Designing a minibinder for a Campylobacterales cofactor biosynthesis protein

An aspartate stands among hydrophobic side chains on a target helix, beside an exposed strand edge. This site belongs to a dinitrogenase iron-molybdenum cofactor biosynthesis domain-containing protein from Campylobacterales. All structures here, and all verdicts on binding, come from computation rather than measurement.

Target: MIAIPMHTKDATTLCDLYGKAPYFALLDETSGVFSVVENATQGEGPKCAKFLKSLGVDSTIFYHMGEGVYRAFEQHAISVYTAQHRYVSIDEIFINWGRFTQLDSTNFNELLDPGEGQSCQCGCH

Starting binder: MEVEVTVKEYEYFTLVRLRIELNGEATYFLGAAEKDDEEGFEEILATVREMIEAAEEEDAASQ

In silico complex, binder last:
Amino acid sequence: MIAIPMHTKDATTLCDLYGKAPYFALLDETSGVFSVVENATQGEGPKCAKFLKSLGVDSTIFYHMGEGVYRAFEQHAISVYTAQHRYVSIDEIFINWGRFTQLDSTNFNELLDPGEGQSCQCGCH
Amino acid sequence: MEVEVTVKEYEYFTLVRLRIELNGEATYFLGAAEKDDEEGFEEILATVREMIEAAEEEDAASQ
Repeated sequence: MIAIPMHTKDATTLCDLYGKAPYFALLDETSGVFSVVENATQGEGPKCAKFLKSLGVDSTIFYHMGEGVYRAFEQHAISVYTAQHRYVSIDEIFINWGRFTQLDSTNFNELLDPGEGQSCQCGCH
Repeated sequence: MEVEVTVKEYEYFTLVRLRIELNGEATYFLGAAEKDDEEGFEEILATVREMIEAAEEEDAASQ
């Protein structure tokens, strides 16, 4: 089951900032069935991992995620995937599940903030 | 009970989205079939019909 952070209960796209998402879509990637739950840990990003694990989540997907949030997911054995693009829809996540890059100990520093701070801010040439 | 079915075309897939709202709670279903897969699309619609019928029975039983 995949947790997808959402800004509103009726949102169709992934919320940009994982730790501030007020809602999650809980998607069964096999059946295509999903429901929307409130993020009971709003404002306490690392607590999301325990909360989502208790709901049966084994995977999640993000655009921006803090390292503390990522580490909490790692500790709870929740697989973390990067969308790499803003405004990826729940539809696209379902259709393309298996094509997203998974974070691990070798790549998480690079992928937690993949282009925003590295390419634009280092563009002093 | 509220039911909404939408169909959206993507480059390689047709996606069917079902939303059922019952007692203030919404349940969603996504089904995707490749564009030339008529049997896959028909299976998705059969699943949609089954979920709507199950929700109608649950709604009736709660009255």

Substitutions are always in the binder. Each mutant is built from and compared with the baseline, the best design so far.

Problem. Leu15 rests on the target's Asp91 and Ile95, Arg17 meets its Phe34 and salt-bridges Asp91, and Phe29 grazes its strand edge. What happens to predicted binding with phenylalanine in place of Leu15 and tryptophan in place of both Arg17 and Phe29?

Solution. It gets much weaker. Trp17 hydrogen-bonds to the target's Asp91 and Trp29 to its Ser31 backbone, but the salt bridge goes and the binder's Tyr10 loses its contacts. The added bulk may displace that loop.

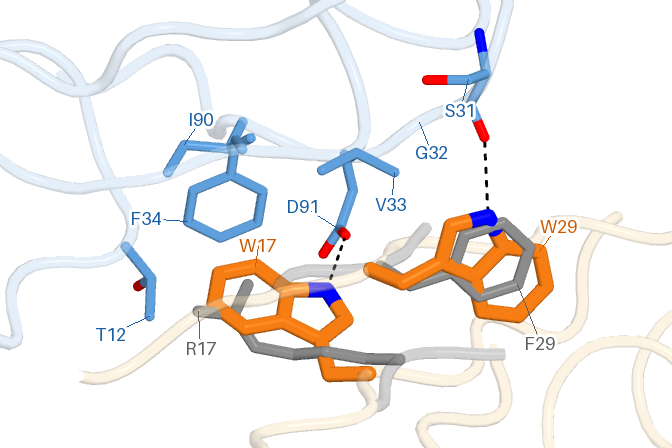
Tryptophans in place of Arg17 and Phe29 near target Ser31, Phe34 and Asp91, with old side chains gray, new ones orange and target residues blue. The close-ups each come from a single predicted structure, whose polar contacts are dashed; the discussion ignores those that don't recur across predictions.

Problem. Tyr10, in a loop, hydrogen-bonds to the target's Asp91 and, like Leu15, touches its Ile95. Do tryptophan in place of Tyr10 and serine in place of Leu15 improve predicted binding?

Solution. No, it stays about the same. Trp10 spreads across the target's Ser89, Asp91, Glu92 and Ile95, while Ser15 supplies a hydrogen bond to Asp91, perhaps offsetting the one lost.

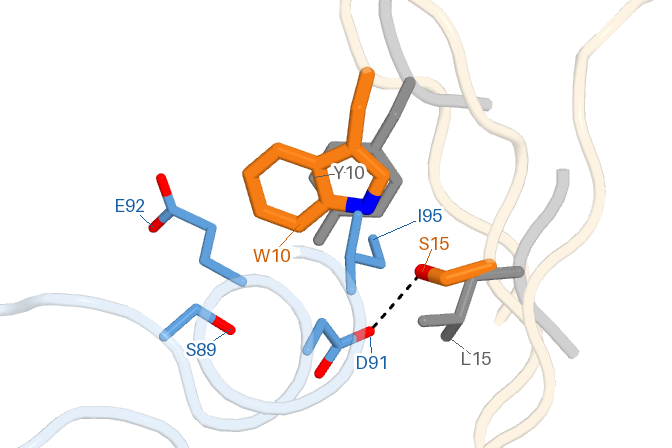
Tryptophan in place of Tyr10 and serine in place of Leu15, by target Ser89, Asp91, Glu92 and Ile95.

Problem. Tyr28, on the third strand, pairs backbones with the target's Phe34 and lies against it. In what direction, if any, do tryptophan in place of Tyr28 and lysine in place of Leu15, over the target helix, move predicted binding?

Solution. Sharply downward, with no reliable complex modelled. A charge beside the target's Ile95 or a larger ring at the strand pairing could be responsible.

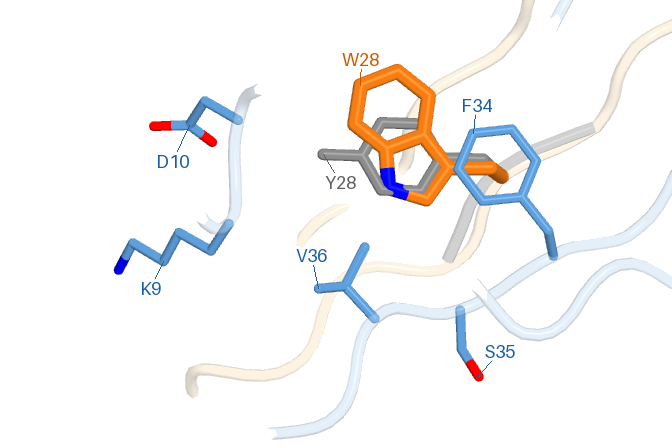
Tryptophan in place of Tyr28, overlaid on the baseline pose near target Phe34, Ser35 and Val36.

Problem. Leu30 pairs backbones with the target's Gly32 and nestles against its Phe34, Ile90 and Phe94. Phe13 touches target Ile95, and Ala32 grazes Phe94 and Ile95. Do tryptophan in place of Phe13, alanine in place of Leu30 and glycine in place of Ala32 hurt predicted binding?

Solution. Yes, badly, and the docking becomes uncertain. Alanine probably leaves the hydrophobic patch underfilled, though the other substitutions may contribute.

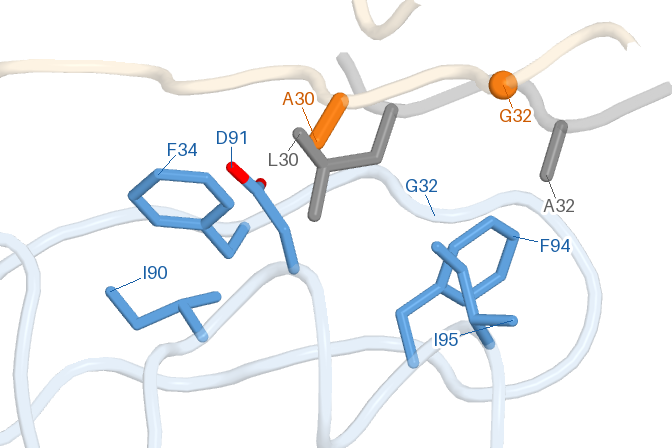
Alanine in place of Leu30 and glycine in place of Ala32, near target Phe34, Ile90 and Phe94.

Problem. Arg17 salt-bridges the target's Asp91, and Thr27 brushes its Val33 and Phe34. What happens with phenylalanine in place of Arg17 and glutamine in place of Thr27?

Solution. Predicted binding is roughly unchanged. Phe17 leans on the target's Phe34 and Gln27 stays peripheral, so the salt bridge appears dispensable here.

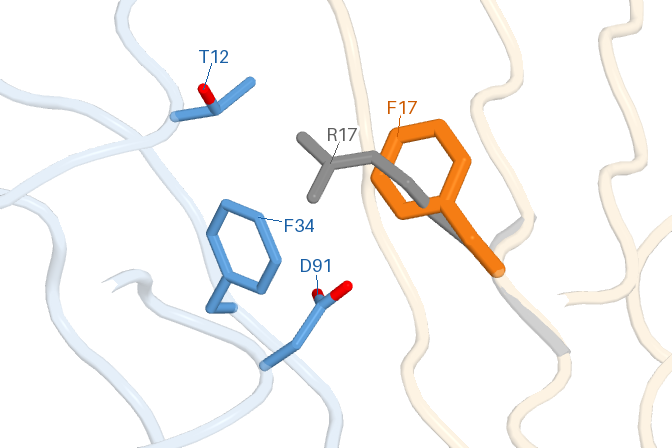
Phenylalanine in place of Arg17, with target Thr12, Phe34 and Asp91.

Problem. Leu15 covers the target's Asp91 and Ile95, and Ala26 hardly reaches its Ser35. Does valine in place of both Leu15 and Ala26 strengthen predicted binding?

Solution. Yes, it goes up, and this mutant becomes the baseline. Val15 keeps the contact with target Asp91, Val26 stays marginal, and the binder's Tyr10 now reaches target Glu92. Valine suits strands and may let the sheet settle closer, but neither substitution is tested alone.

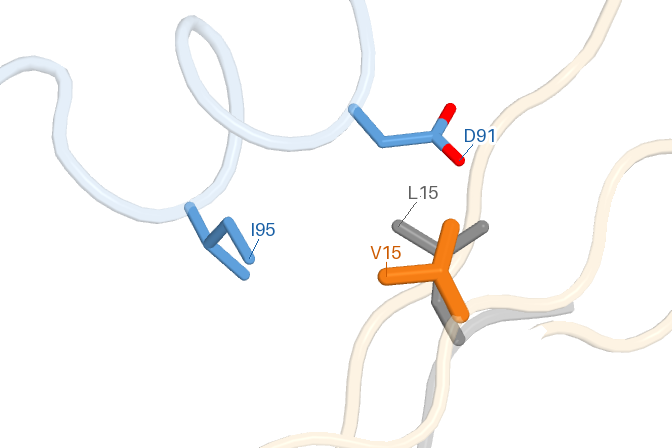
Valine in place of Leu15, beside target Asp91 and Ile95.

Problem. Phe29 skims the target's Ser31 to Val33, while Glu34 and Glu57 make no lasting contact. Which way do tyrosine in place of Phe29, proline in place of Glu34 and alanine in place of Glu57 move predicted binding?

Solution. It stays put. Tyr29 only skims the same residues, and the other two remain off the interface.

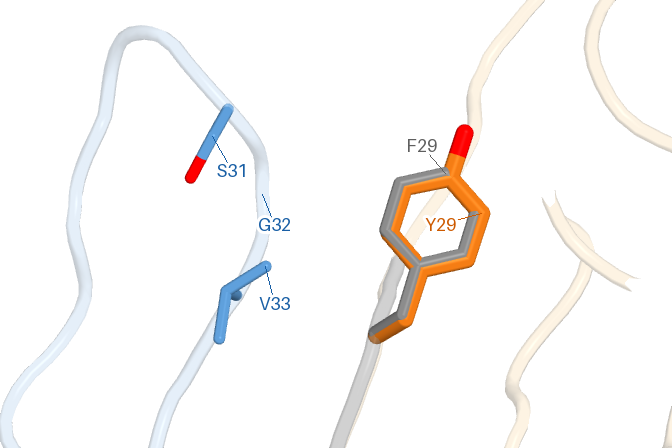
Tyrosine in place of Phe29, along target Ser31, Gly32 and Val33.

Problem. Lys8 barely reaches the target's Asp91, and Val15 sits against it. Do glutamine in place of Lys8 and tyrosine in place of Val15 hurt predicted binding?

Solution. Yes, severely, leaving no trustworthy pose. As with phenylalanine earlier, a ring at position 15 may be too large.

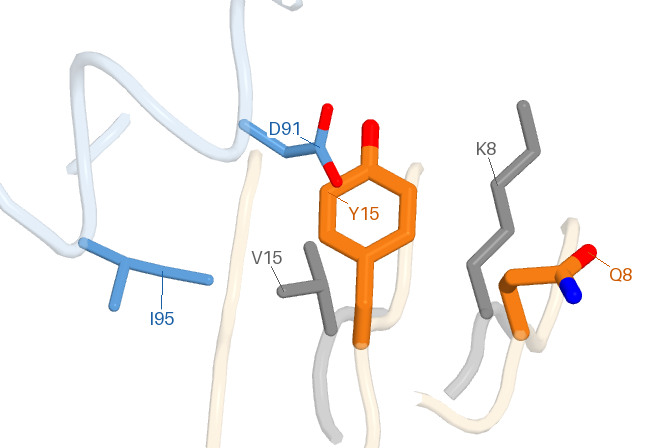
Glutamine in place of Lys8 and tyrosine in place of Val15, near target Asp91 and Ile95.

Problem. Lys8 lies near the target's Asp91, Phe13 on its Ile95 and Tyr28 on its Phe34. What happens with tyrosine in place of Lys8, leucine in place of Phe13 and glutamate in place of Tyr28?

Solution. Predicted binding gets far weaker, with no settled arrangement. Losing the ring against target Phe34 is one plausible cause among the three changes.

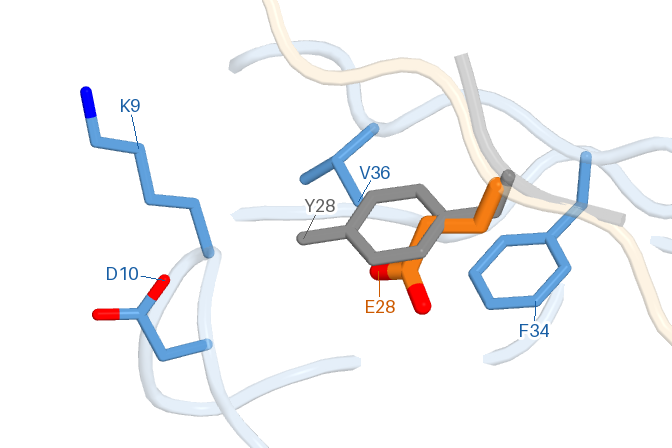
Glutamate in place of Tyr28, near target Lys9, Asp10, Phe34 and Val36.

Problem. Neither Tyr12, in the loop, nor Glu53, in the helix, steadily touches the target. Do arginine in place of Tyr12 and alanine in place of Glu53 raise predicted binding?

Solution. No, it is about level. Arg12 approaches the target's like-charged Arg99, apparently at little cost.

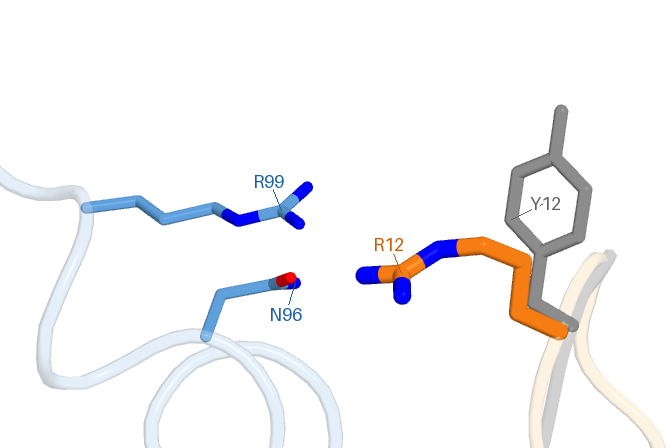
Arginine in place of Tyr12, with target Asn96 and Arg99.

Problem. Arg17 pairs with the target's Asp91, and Leu30 fills its hydrophobic patch. In what direction do valine in place of Arg17 and glutamine in place of Leu30 move predicted binding?

Solution. Steeply downward, and no dependable pose emerges. Since the salt bridge was expendable before, suspicion falls on placing a polar amide among the target's Phe34, Ile90 and Phe94.

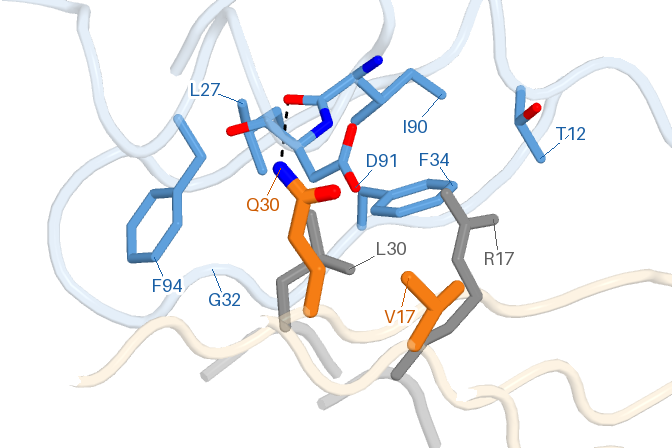
Valine in place of Arg17 and glutamine in place of Leu30, near target Phe34, Ile90, Asp91 and Phe94.

Problem. Next to Leu30 in that patch, Gly31 just brushes the target's Phe94. Do methionine in place of Leu30 and isoleucine in place of Gly31 harm predicted binding?

Solution. Yes, greatly. Met30 keeps the backbone pairing and also reaches target Leu27, while the binder's Ala32 loses its hold on target Phe94. The contacts hardly explain so large a drop; isoleucine might strain the binder's fold.

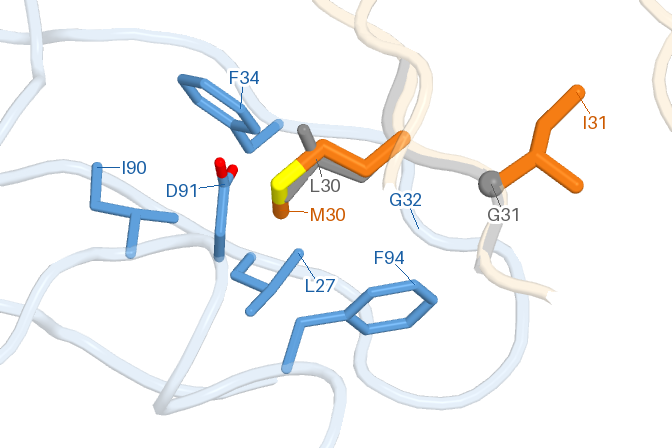
Methionine in place of Leu30 and isoleucine in place of Gly31, near target Leu27, Phe34, Ile90 and Phe94.

Problem. Val15 touches the target's Asp91, and Ala32 now rests on its Phe94. What happens with aspartate in place of Val15 and valine in place of Ala32?

Solution. Predicted binding falls a long way, and the binder cannot be placed with confidence. Asp15 would likely repel the target's Asp91, and Val32 may crowd its Phe94.

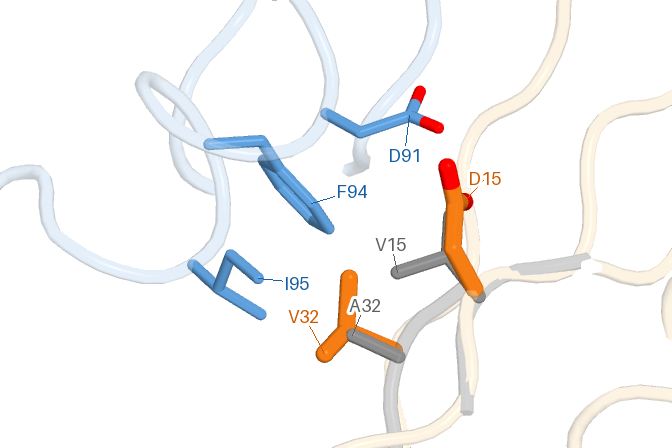
Aspartate in place of Val15 and valine in place of Ala32, overlaid on the baseline pose by target Asp91, Phe94 and Ile95.

Problem. Tyr10 and Arg17 both engage the target's Asp91, and Phe29 skims its strand. Do histidine in place of Tyr10, lysine in place of Arg17 and leucine in place of Phe29 improve predicted binding?

Solution. No, it barely changes. His10 preserves the hydrogen bond, Lys17 lies on target Phe34 without a salt bridge, and Leu29 meets target Gly32 and Val33. These positions seem to allow some variety.

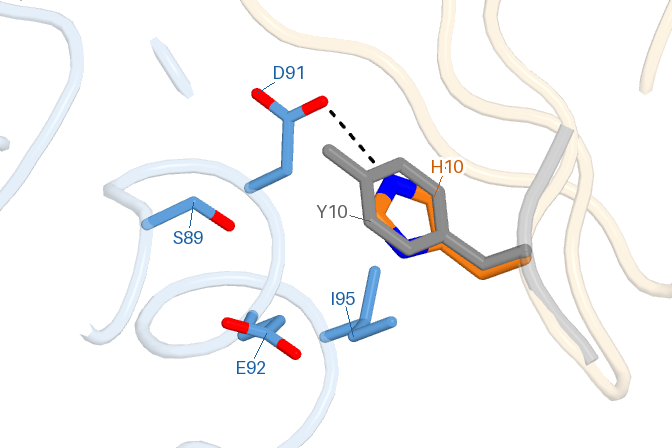
Histidine in place of Tyr10, by target Ser89, Asp91, Glu92 and Ile95.

Problem. Phe13 touches the target's Ile95, while Thr6 and Leu22 lack steady contacts. Which way do valine in place of Thr6, aspartate in place of Phe13 and isoleucine in place of Leu22 move predicted binding?

Solution. Neither way. Asp13 still touches target Ile95, suggesting that no ring is needed there, and the binder's Tyr10 gains a hydrogen bond to target Ser89.

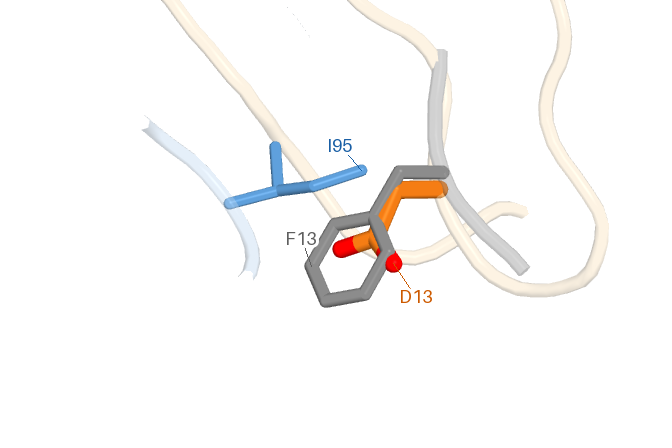
Aspartate in place of Phe13, beside target Ile95.

Problem. Lys8 grazes the target's Asp91, and Ala32 meets its Phe94. Do asparagine in place of Lys8 and leucine in place of Ala32 hurt predicted binding?

Solution. Yes, it suffers. Asn8 hydrogen-bonds to target Asp91 and Leu32 reaches Ile95, but the binder's Leu30 loses target Ile90 and its Tyr10 loses target Glu92. The longer side chain at 32 may prop the surfaces apart.

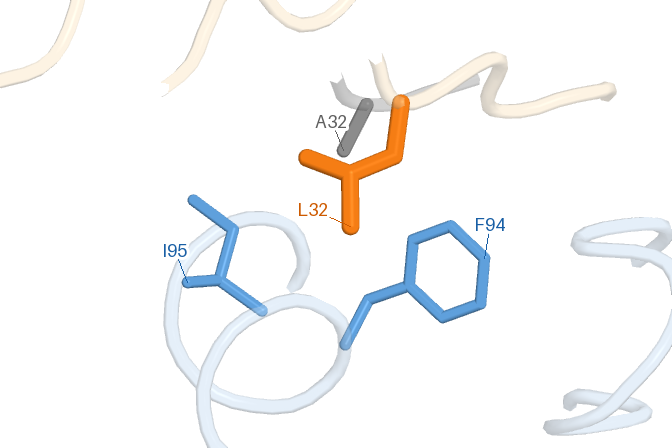
Leucine in place of Ala32, against target Phe94 and Ile95.

Problem. Phe13 lies on the target's Ile95, Phe29 skims its strand, and Asp59 has no steady contact. What happens with asparagine in place of Phe13 and tyrosine in place of both Phe29 and Asp59?

Solution. Predicted binding improves, making this the new baseline. The contacts are essentially unchanged and do not explain the gain. Tyr29 appeared earlier in a neutral mutant, and no single substitution can take the credit.

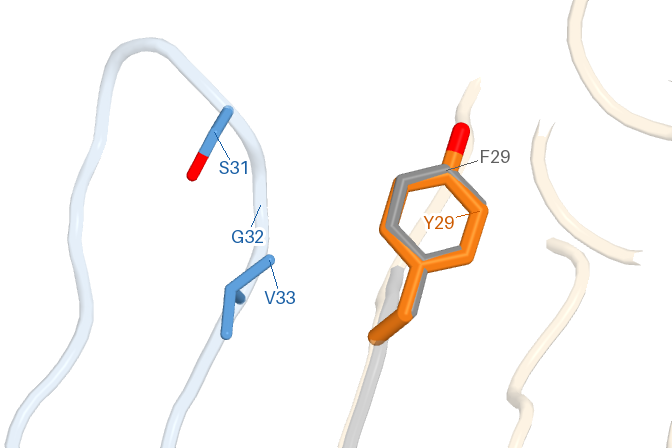
Tyrosine in place of Phe29, beside target Ser31, Gly32 and Val33.

Problem. Lys8 hardly touches the target's Asp91, and Tyr12 makes no lasting contact. Does arginine in place of both Lys8 and Tyr12 increase predicted binding?

Solution. No, it stays much the same. Arg8 remains marginal, Arg12 again nears the target's Arg99, and the binder's Val15 slips off target Ile95, a contact it makes in this baseline.

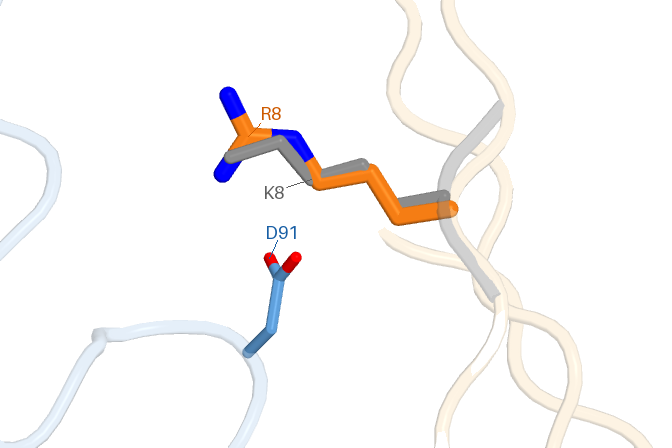
Arginine in place of Lys8, near target Asp91.

The best design overall carries Asn13, Val15, Val26, Tyr29 and Tyr59, and is predicted to bind better than the start, with a confidently modelled interface.

Final binder: MEVEVTVKEYEYNTVVRLRIELNGEVTYYLGAAEKDDEEGFEEILATVREMIEAAEEEYAASQ

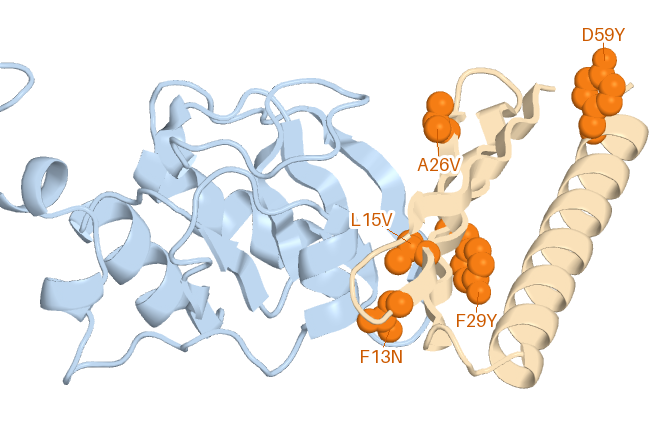
The final complex, with the target pale blue, the binder pale orange and the changed side chains as orange spheres.

The predictions favor a binder strand whose backbone pairs with the target's Gly32 and Phe34, with Tyr28 lying on Phe34 and Leu30 filling the patch of Phe34, Ile90 and Phe94. Every mutant replacing either binder residue fares far worse, although each carries other changes too. Facing the target helix, they favor alanine at 32 and a small, uncharged side chain at 15, with valine in the best design.

Around the target's Asp91, binder position 10 accepts tyrosine, histidine or tryptophan, and position 17 accepts arginine, lysine or phenylalanine. Position 13 can be small and polar. The predictions argue against rings or charges at 15, extra bulk at 31 and 32, and new hydrogen bonds gained at the expense of existing packing.